Designing a nanobody against a putative transcriptional regulator

The site on this putative transcriptional regulator from Gammaproteobacteria posed a mixed chemical problem. Its helices exposed aromatic and aliphatic side chains among polar and charged ones, so a binder had to cover a greasy surface while giving partners to the polar groups it shielded from water.

Target sequence: MSWDALRHCHSVYIFGVGSSGITALDMKHKLMRIGLRGDAVSNNHFMYMQATLLKAGDVAMGVSHSGTSPETVHSLRLARQAGATTVAITHNLGSPLCEEGRFFA

Starting nanobody: QVQLVESGGGLVQAGGSLRLSCAASGYTSSIAAEGWYRQAPGKERELVAGILTRNGSTYYADSVKGRFTISRDNAKNTVYLQMNSLKPEDTAVYYCAAFVGDYGGRLYWGQGTQVTVSS

Co-folded model of the target and the binder:
């Protein structure tokens, strides 16, 4: 999925904690430059609160280098259960994060 | 169960201020976070502001940063949303919500309070 492919979604939310929270913020700024609605959220309960509002047409991206951050994995699971398209951003294809979202290199 | 009651909504001119209150009752010791959501006519419900029970850390949507402040009075189990420099775009039903638990947790909702900002 390219950045331009996201232009047709309703909104994009990016979840990540620690250093992945900084990555999530950087991704938010890149999305804002191409006019997309959304936010970056880097605290676990705020990520859960946001994820539960999503629906079909929304995209949730989870950022975790290891793919094992339990807060980020759970946020993608909640987003997927709410009907959003979920994307895993990680270096580890065999990780739990990729069970909740499609891998994006 | 957790019950949430909002108050403080109303009609205000652009540039004005309102303070919303949300009183929580029931099993409030299991609340991990609280927040304010809003839903304008024809739009999706959105998270506006959040606060963690444990340490008071806050979250704000970009559209309200610098204008809205969330706070909590632990003794009263009450969360406040101070809304300053209000704009017509802030017109919505505002809902208090509480996130109870962790990985198996869920949101509980108030009934909502109308905020109308006239130009």
């Amino acid at each position: 999925m390219s950045w331009d492919a996201l232009r047709h979604c309703h909104s994009v939310y990016i979840f990540g904690v620690g250093s992945s929270g900084i990555t999530a913020l950087d991704m938010k700024h890149k999305l804002m430059r191409i006019g997309l609605r959304g936010d970056a959220v880097s605290n676990n309960h705020f990520m859960y609160m946001q994820a539960t509002l999503l629906k079909a047409g929304d995209v949730a991206m989870g950022v975790s280098h290891s793919g094992t951050s339990p807060e980020t994995v759970h946020s993608l699971r909640l987003a997927r259960q709410a009907g959003a398209t979920t994307v895993a951003i990680t270096h580890n294809l065999g990780s739990p994060l990729c069970e909740e979202g499609r891998f994006f290199a | 169960q957790v019950q949430l009651v909002e108050s403080g909504g109303g009609l205000v001119q652009a540039g004005g201020s309102l303070r919303l209150s949300c009183a929580a009752s029931g099993y409030t010791s299991s609340i991990a976070a609280e927040g304010w959501y809003r839903q304008a006519p024809g739009k999706e419900r959105e998270l506006v502001a959040g606060i963690l029970t444990r340490n008071g850390s806050t979250y704000y949507a970009d559209s309200v940063k610098g204008r809205f402040t969330i706070s909590r009075d632990n003794a009263k189990n009450t969360v406040y949303l101070q809304m300053n420099s209000l704009k017509p775009e802030d017109t919505a039903v505002y809902y208090c919500a509480a996130f109870v638990g962790d990985y198996g947790g869920r949101l509980y909702w108030g009934q909502g309070t109308q905020v109308t900002v006239s130009s």

All structures and binding changes below were computed, and none was checked by measurement. Numbering runs sequentially along each chain and follows no antibody scheme.

In the starting model, the binder's CDR3 residue F99 lay against target H45, Y48 and M49, while CDR2 residue L52 met target N43, H45 and F46. The framework also took part: Y37, L47 and W109 covered the patch formed by target M49 and L53, and E44 and D62 made salt bridges to target K55 and K28, respectively. Each round mutated the working design, meaning the best binder so far.

Round 1. With G101→L applied to the binder, predicted binding fell sharply. This CDR3 glycine had made a backbone hydrogen bond to target H45. Leucine may have crowded the loop or restricted its shape in this background, but the variant could not be placed reliably. Glycine stayed.

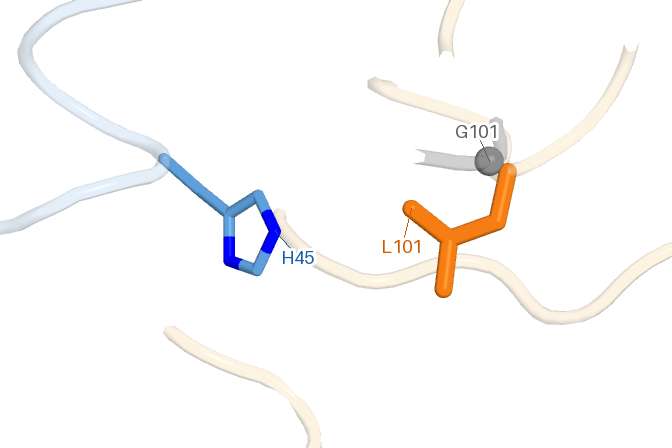
G101→L beside target H45, with the old side chain in gray, the new one in orange and target residues in blue. These views use one predicted model apiece and draw its polar contacts as dashes; the discussion ignores those that don't recur across predictions.

Round 2. Taken alone, T58→I was expected to bind less tightly than the working design. The CDR2 threonine had only grazed target F46, and the variant had no dependable binding geometry. So small a contact did not explain the loss, and the mutation was dropped.

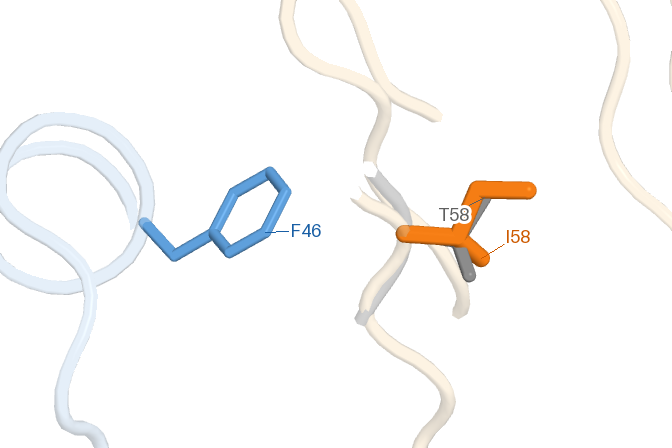
T58→I near target F46.

Round 3. Against the working design, S57→V/F99→I was computed to be far worse. CDR2 residue S57 had merely brushed target F46, whereas F99 had rested on target H45, Y48 and M49. Losing the ring was the likelier cause, although the mutations came together and gave no trustworthy complex. Neither was kept.

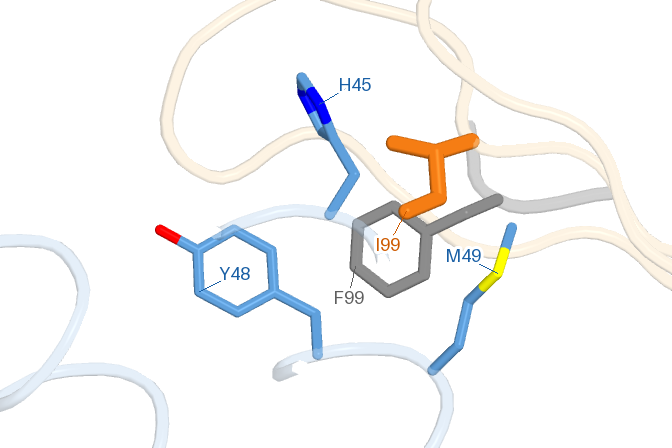
F99→I with target H45, Y48 and M49.

Round 4. The prediction for A32→K/I51→W was enhanced affinity. In CDR1, lysine touched target H45 as alanine had; in CDR2, tryptophan remained as marginal to target F46 as isoleucine. Binder R45 gained contact with target L53, while binder A33 left target H45. The nanobody may have settled differently, but neither mutation could be credited separately. Both entered the working design.

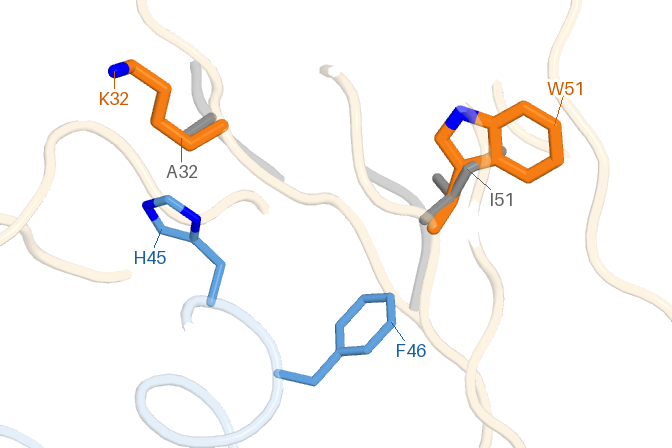
A32→K/I51→W with target H45 and F46.

Round 5. When E34→D/W51→I/L52→D/N55→S was applied, modelled binding went down. D52 traded leucine's packing against target N43, H45 and F46 for a hydrogen bond to H45, while the other mutated positions stayed peripheral. Binder R45 lost target L53, and binder G101 lost its bond to target H45. The new bond perhaps failed to repay these losses, and the set was discarded.

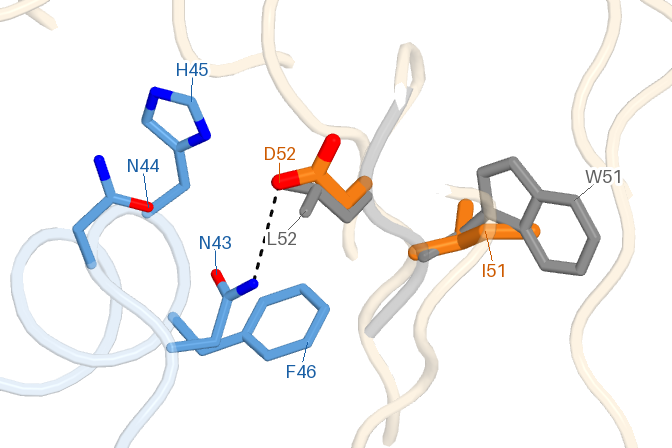
W51→I/L52→D with target N43, N44, H45 and F46.

Round 6. On its own, G105→P was predicted to bind far less tightly than the working design. This CDR3 glycine had no stable target contact, and the variant found no convincing placement. Proline restricts backbone rotation, which this version of the loop may not have tolerated. It was set aside.

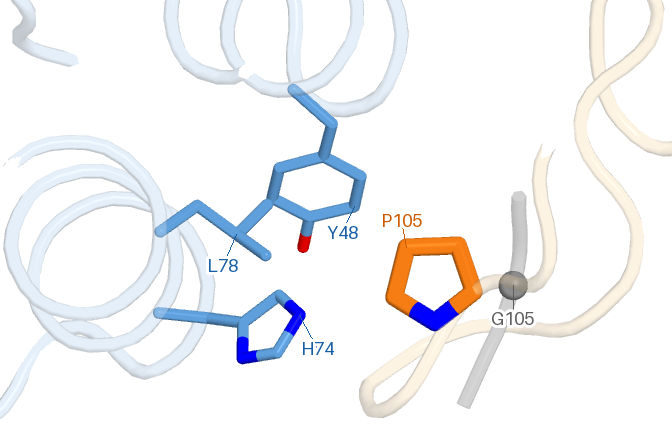
G105→P with target Y48, H74 and L78.

Round 7. Compared with the working design, Y103→W came out worse in the prediction. This CDR3 position kept its contacts with target P70 and H74, including the backbone hydrogen bond to H74, but lost target Y48. The larger ring apparently fitted less well, so tyrosine stayed.

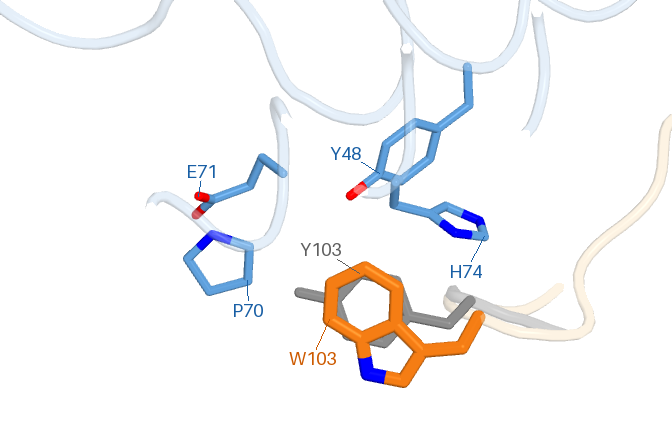
Y103→W with target Y48, P70, E71 and H74.

Round 8. K32→R/T58→S was predicted to reduce affinity. Arginine still lay against target H45, and serine, like threonine, only skimmed target F46. The contacts offered no explanation, and the working design stood.

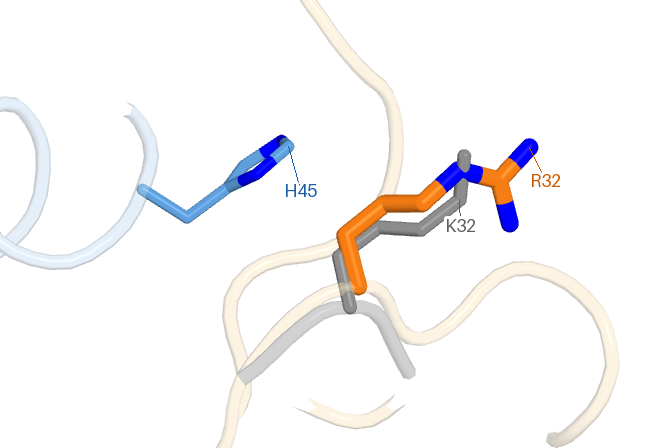
K32→R beside target H45.

Round 9. With F99→I applied alone, predicted binding dropped steeply. Phenylalanine had spanned target H45, Y48 and M49, whereas the isoleucine variant could not be positioned with confidence. This mutation was thus sufficient for a loss like that in round 3. A flat ring probably suited these aromatic and sulfur-containing neighbours better than a branched chain, and F99 was retained.

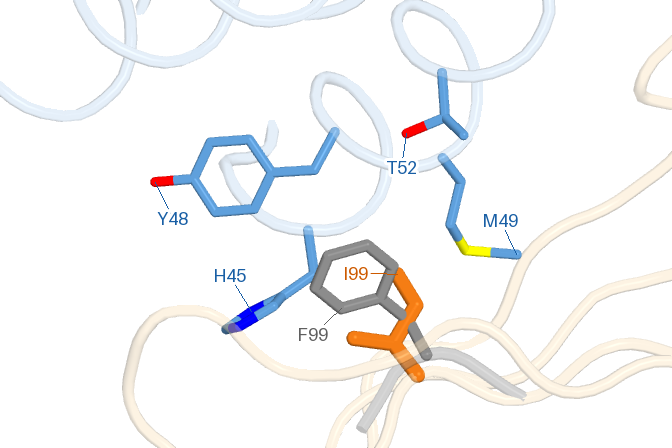
F99→I laid onto the earlier design's pose, with target H45, Y48, M49 and T52.

Round 10. Taken as a set, T28→I/L52→D/V100→T/G105→P was expected to bind more tightly than the working design. Where leucine had offered only packing, D52 hydrogen-bonded to target N43 and H45 while still touching H45 and F46. P105 newly reached target T52 and L78; binder positions 28 and 100 made no lasting contact before or after. Binder K32 gained a backbone hydrogen bond to target H45, and binder R54 bonded to target N44 and leaned on H45. In exchange, binder F99 and G101 lost target H45, and binder Y103 lost target P70. All four mutations were carried forward. L52→D and G105→P had both appeared in losing rounds, suggesting that their value depended on the surrounding sequence.

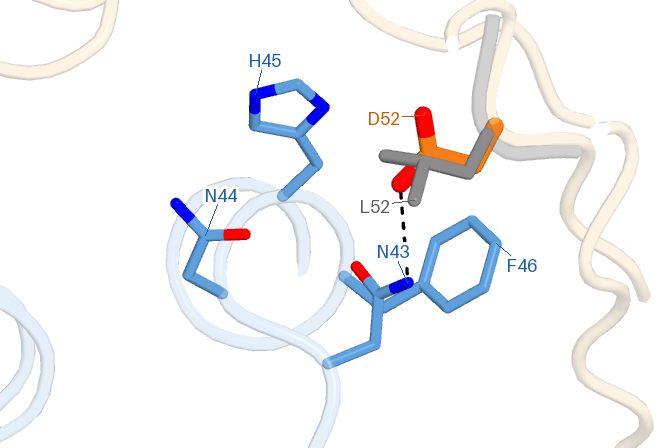
L52→D with target N43, N44, H45 and F46.

Round 11. Relative to the working design, D52→T/S57→I/D102→N/Y103→S was computed to be far worse. It removed the carboxylate at target N43 and H45 and the ring resting on target H74. It also altered the peripheral S57, as well as D102, which had touched target Y48 and bonded through its backbone to H74. No reliable complex emerged, blame could not be apportioned, and the set was dropped.

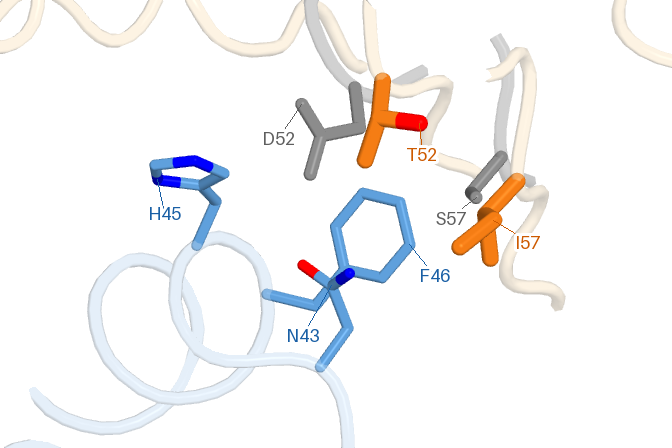
D52→T/S57→I with target N43, H45 and F46.

Round 12. The prediction for G101→L was enhanced affinity. Glycine by now had no steady partner, and leucine laid its nonpolar side chain against target Y48, although binder Y37 lost its hydrogen bond to the backbone of target M49. The same mutation had fared badly in round 1, when G101 still bonded to target H45; round 10 had plausibly freed the position. L101 joined the working design.

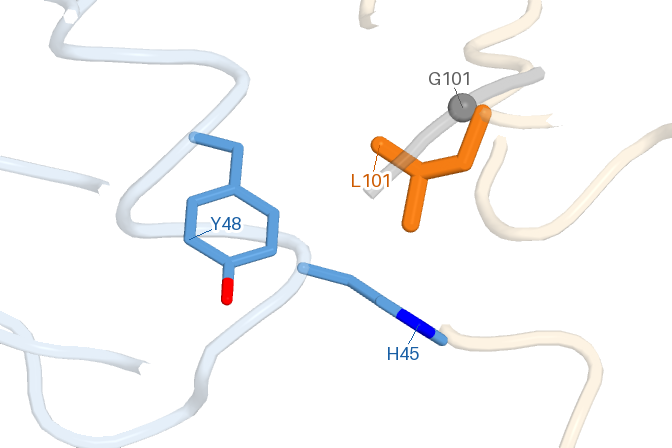
G101→L with target H45 and Y48.

Round 13. When L101→P was applied, modelled binding fell sharply. Proline gave up the contact with target Y48. Binder L107 also lost target L53, and binder L47 shifted from target Q50 to M49. Restored contacts from binder A33 and Y37 did not compensate, suggesting that both leucine's reach and the loop's shape mattered. Leucine stayed.

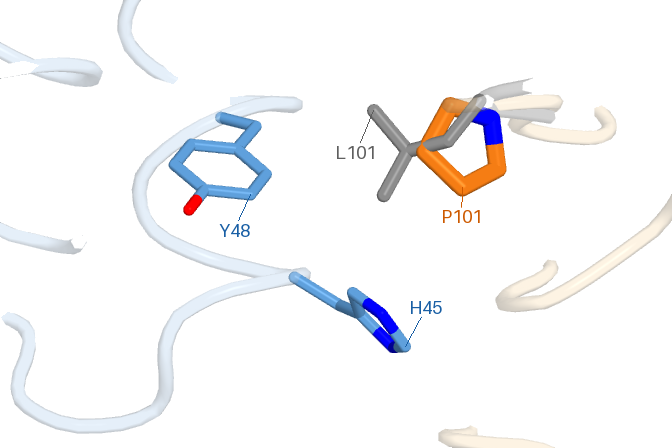
L101→P with target H45 and Y48.

Round 14. As a pair, S57→D/T58→I was expected to bind about as tightly as the working design. Aspartate turned a glancing contact with target N43 into a hydrogen bond, while position 58 stayed at the fringe of target F46. The bond may only have replaced one to water, or the mutations may have offset each other. Neither was adopted.

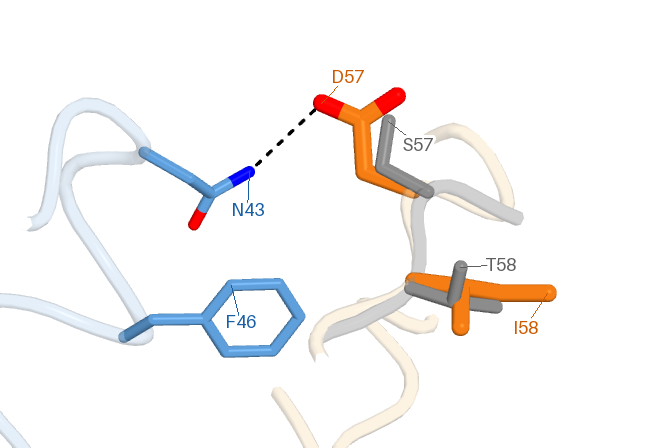
S57→D/T58→I with target N43 and F46.

Round 15. Against the working design, F99→W was computed to be far worse. Tryptophan kept target Y48 and M49 and added T52, and binder Y37 regained its bond to M49. However, binder L101, L107 and L47 lost target Y48, M49 and Q50, respectively. The bulkier ring seemed to displace its neighbours, so phenylalanine remained.

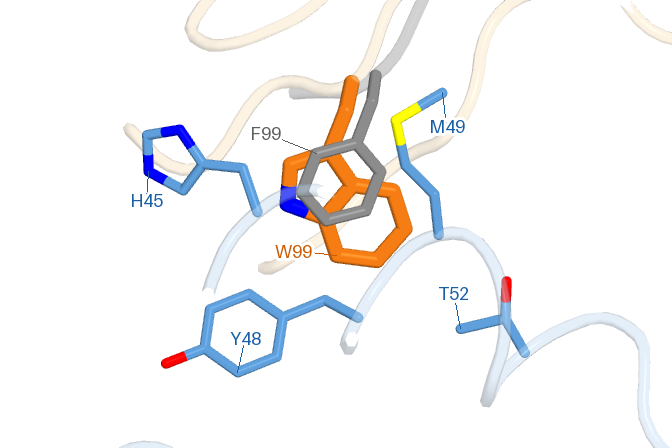
F99→W with target H45, Y48, M49 and T52.

Round 16. L101→F/L107→R was predicted to reduce affinity. F101 kept target Y48 and added H45, and binder L47 gained target M49. In CDR3, R107 exchanged leucine's cover of target M49 and L53 for a hydrogen bond to target T52. Placing a charge by that greasy patch was a plausible cost, though it was not tested alone. The pair was not kept.

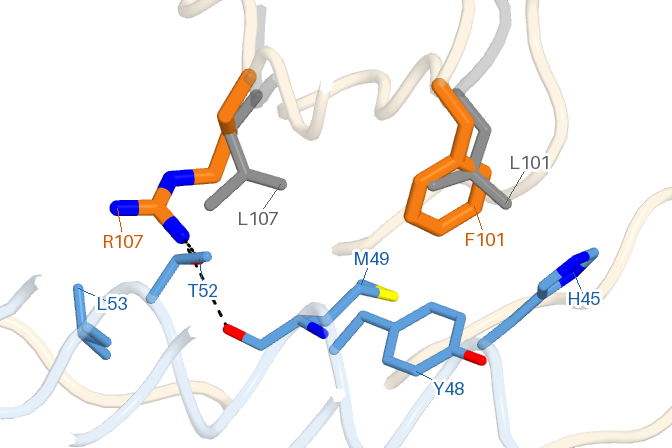
L101→F/L107→R with target H45, Y48, M49, T52 and L53.

The best design overall came from round 12 and carried T28→I/A32→K/I51→W/L52→D/V100→T/G101→L/G105→P. It was predicted to bind far better than the starting nanobody, with moderate confidence in its modelled interface.

Final sequence: QVQLVESGGGLVQAGGSLRLSCAASGYISSIKAEGWYRQAPGKERELVAGWDTRNGSTYYADSVKGRFTISRDNAKNTVYLQMNSLKPEDTAVYYCAAFTLDYGPRLYWGQGTQVTVSS

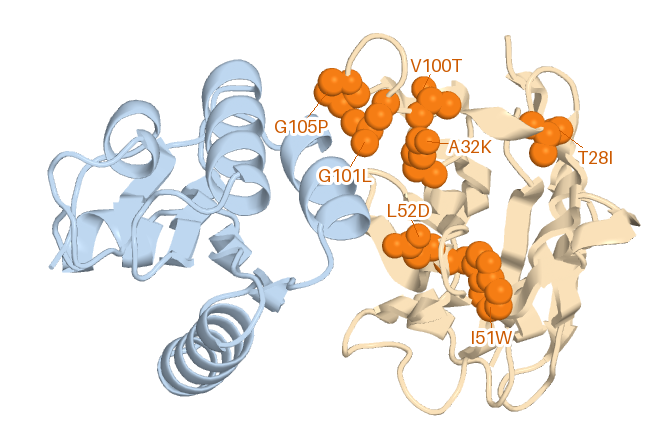
The final complex, with the target in pale blue, the binder in pale orange and side chains that differ from the start as orange spheres.

For this target, the predictions favored a closely fitted nonpolar centre. That meant phenylalanine at binder position 99 against target Y48 and M49, leucine at 101 on Y48, and leucine at 107 over target M49 and L53, supported by framework Y37 and W109. Binder P105 extended this surface to target T52 and L78. Around it they favored polar partners: binder K32, D52 and R54 hydrogen-bonded to the target's N43 to H45 stretch, binder Y59 bonded to target D39 and Q50, and binder E44 and D62 kept their salt bridges, though several of these residues were never varied.

The predictions disfavored isoleucine or tryptophan at binder position 99, proline at 101, tryptophan at 103 and, less certainly, arginine at 107. They favored L101 and P105 only alongside other changes, so a mutation that lost in one background was worth revisiting once its neighbours had shifted.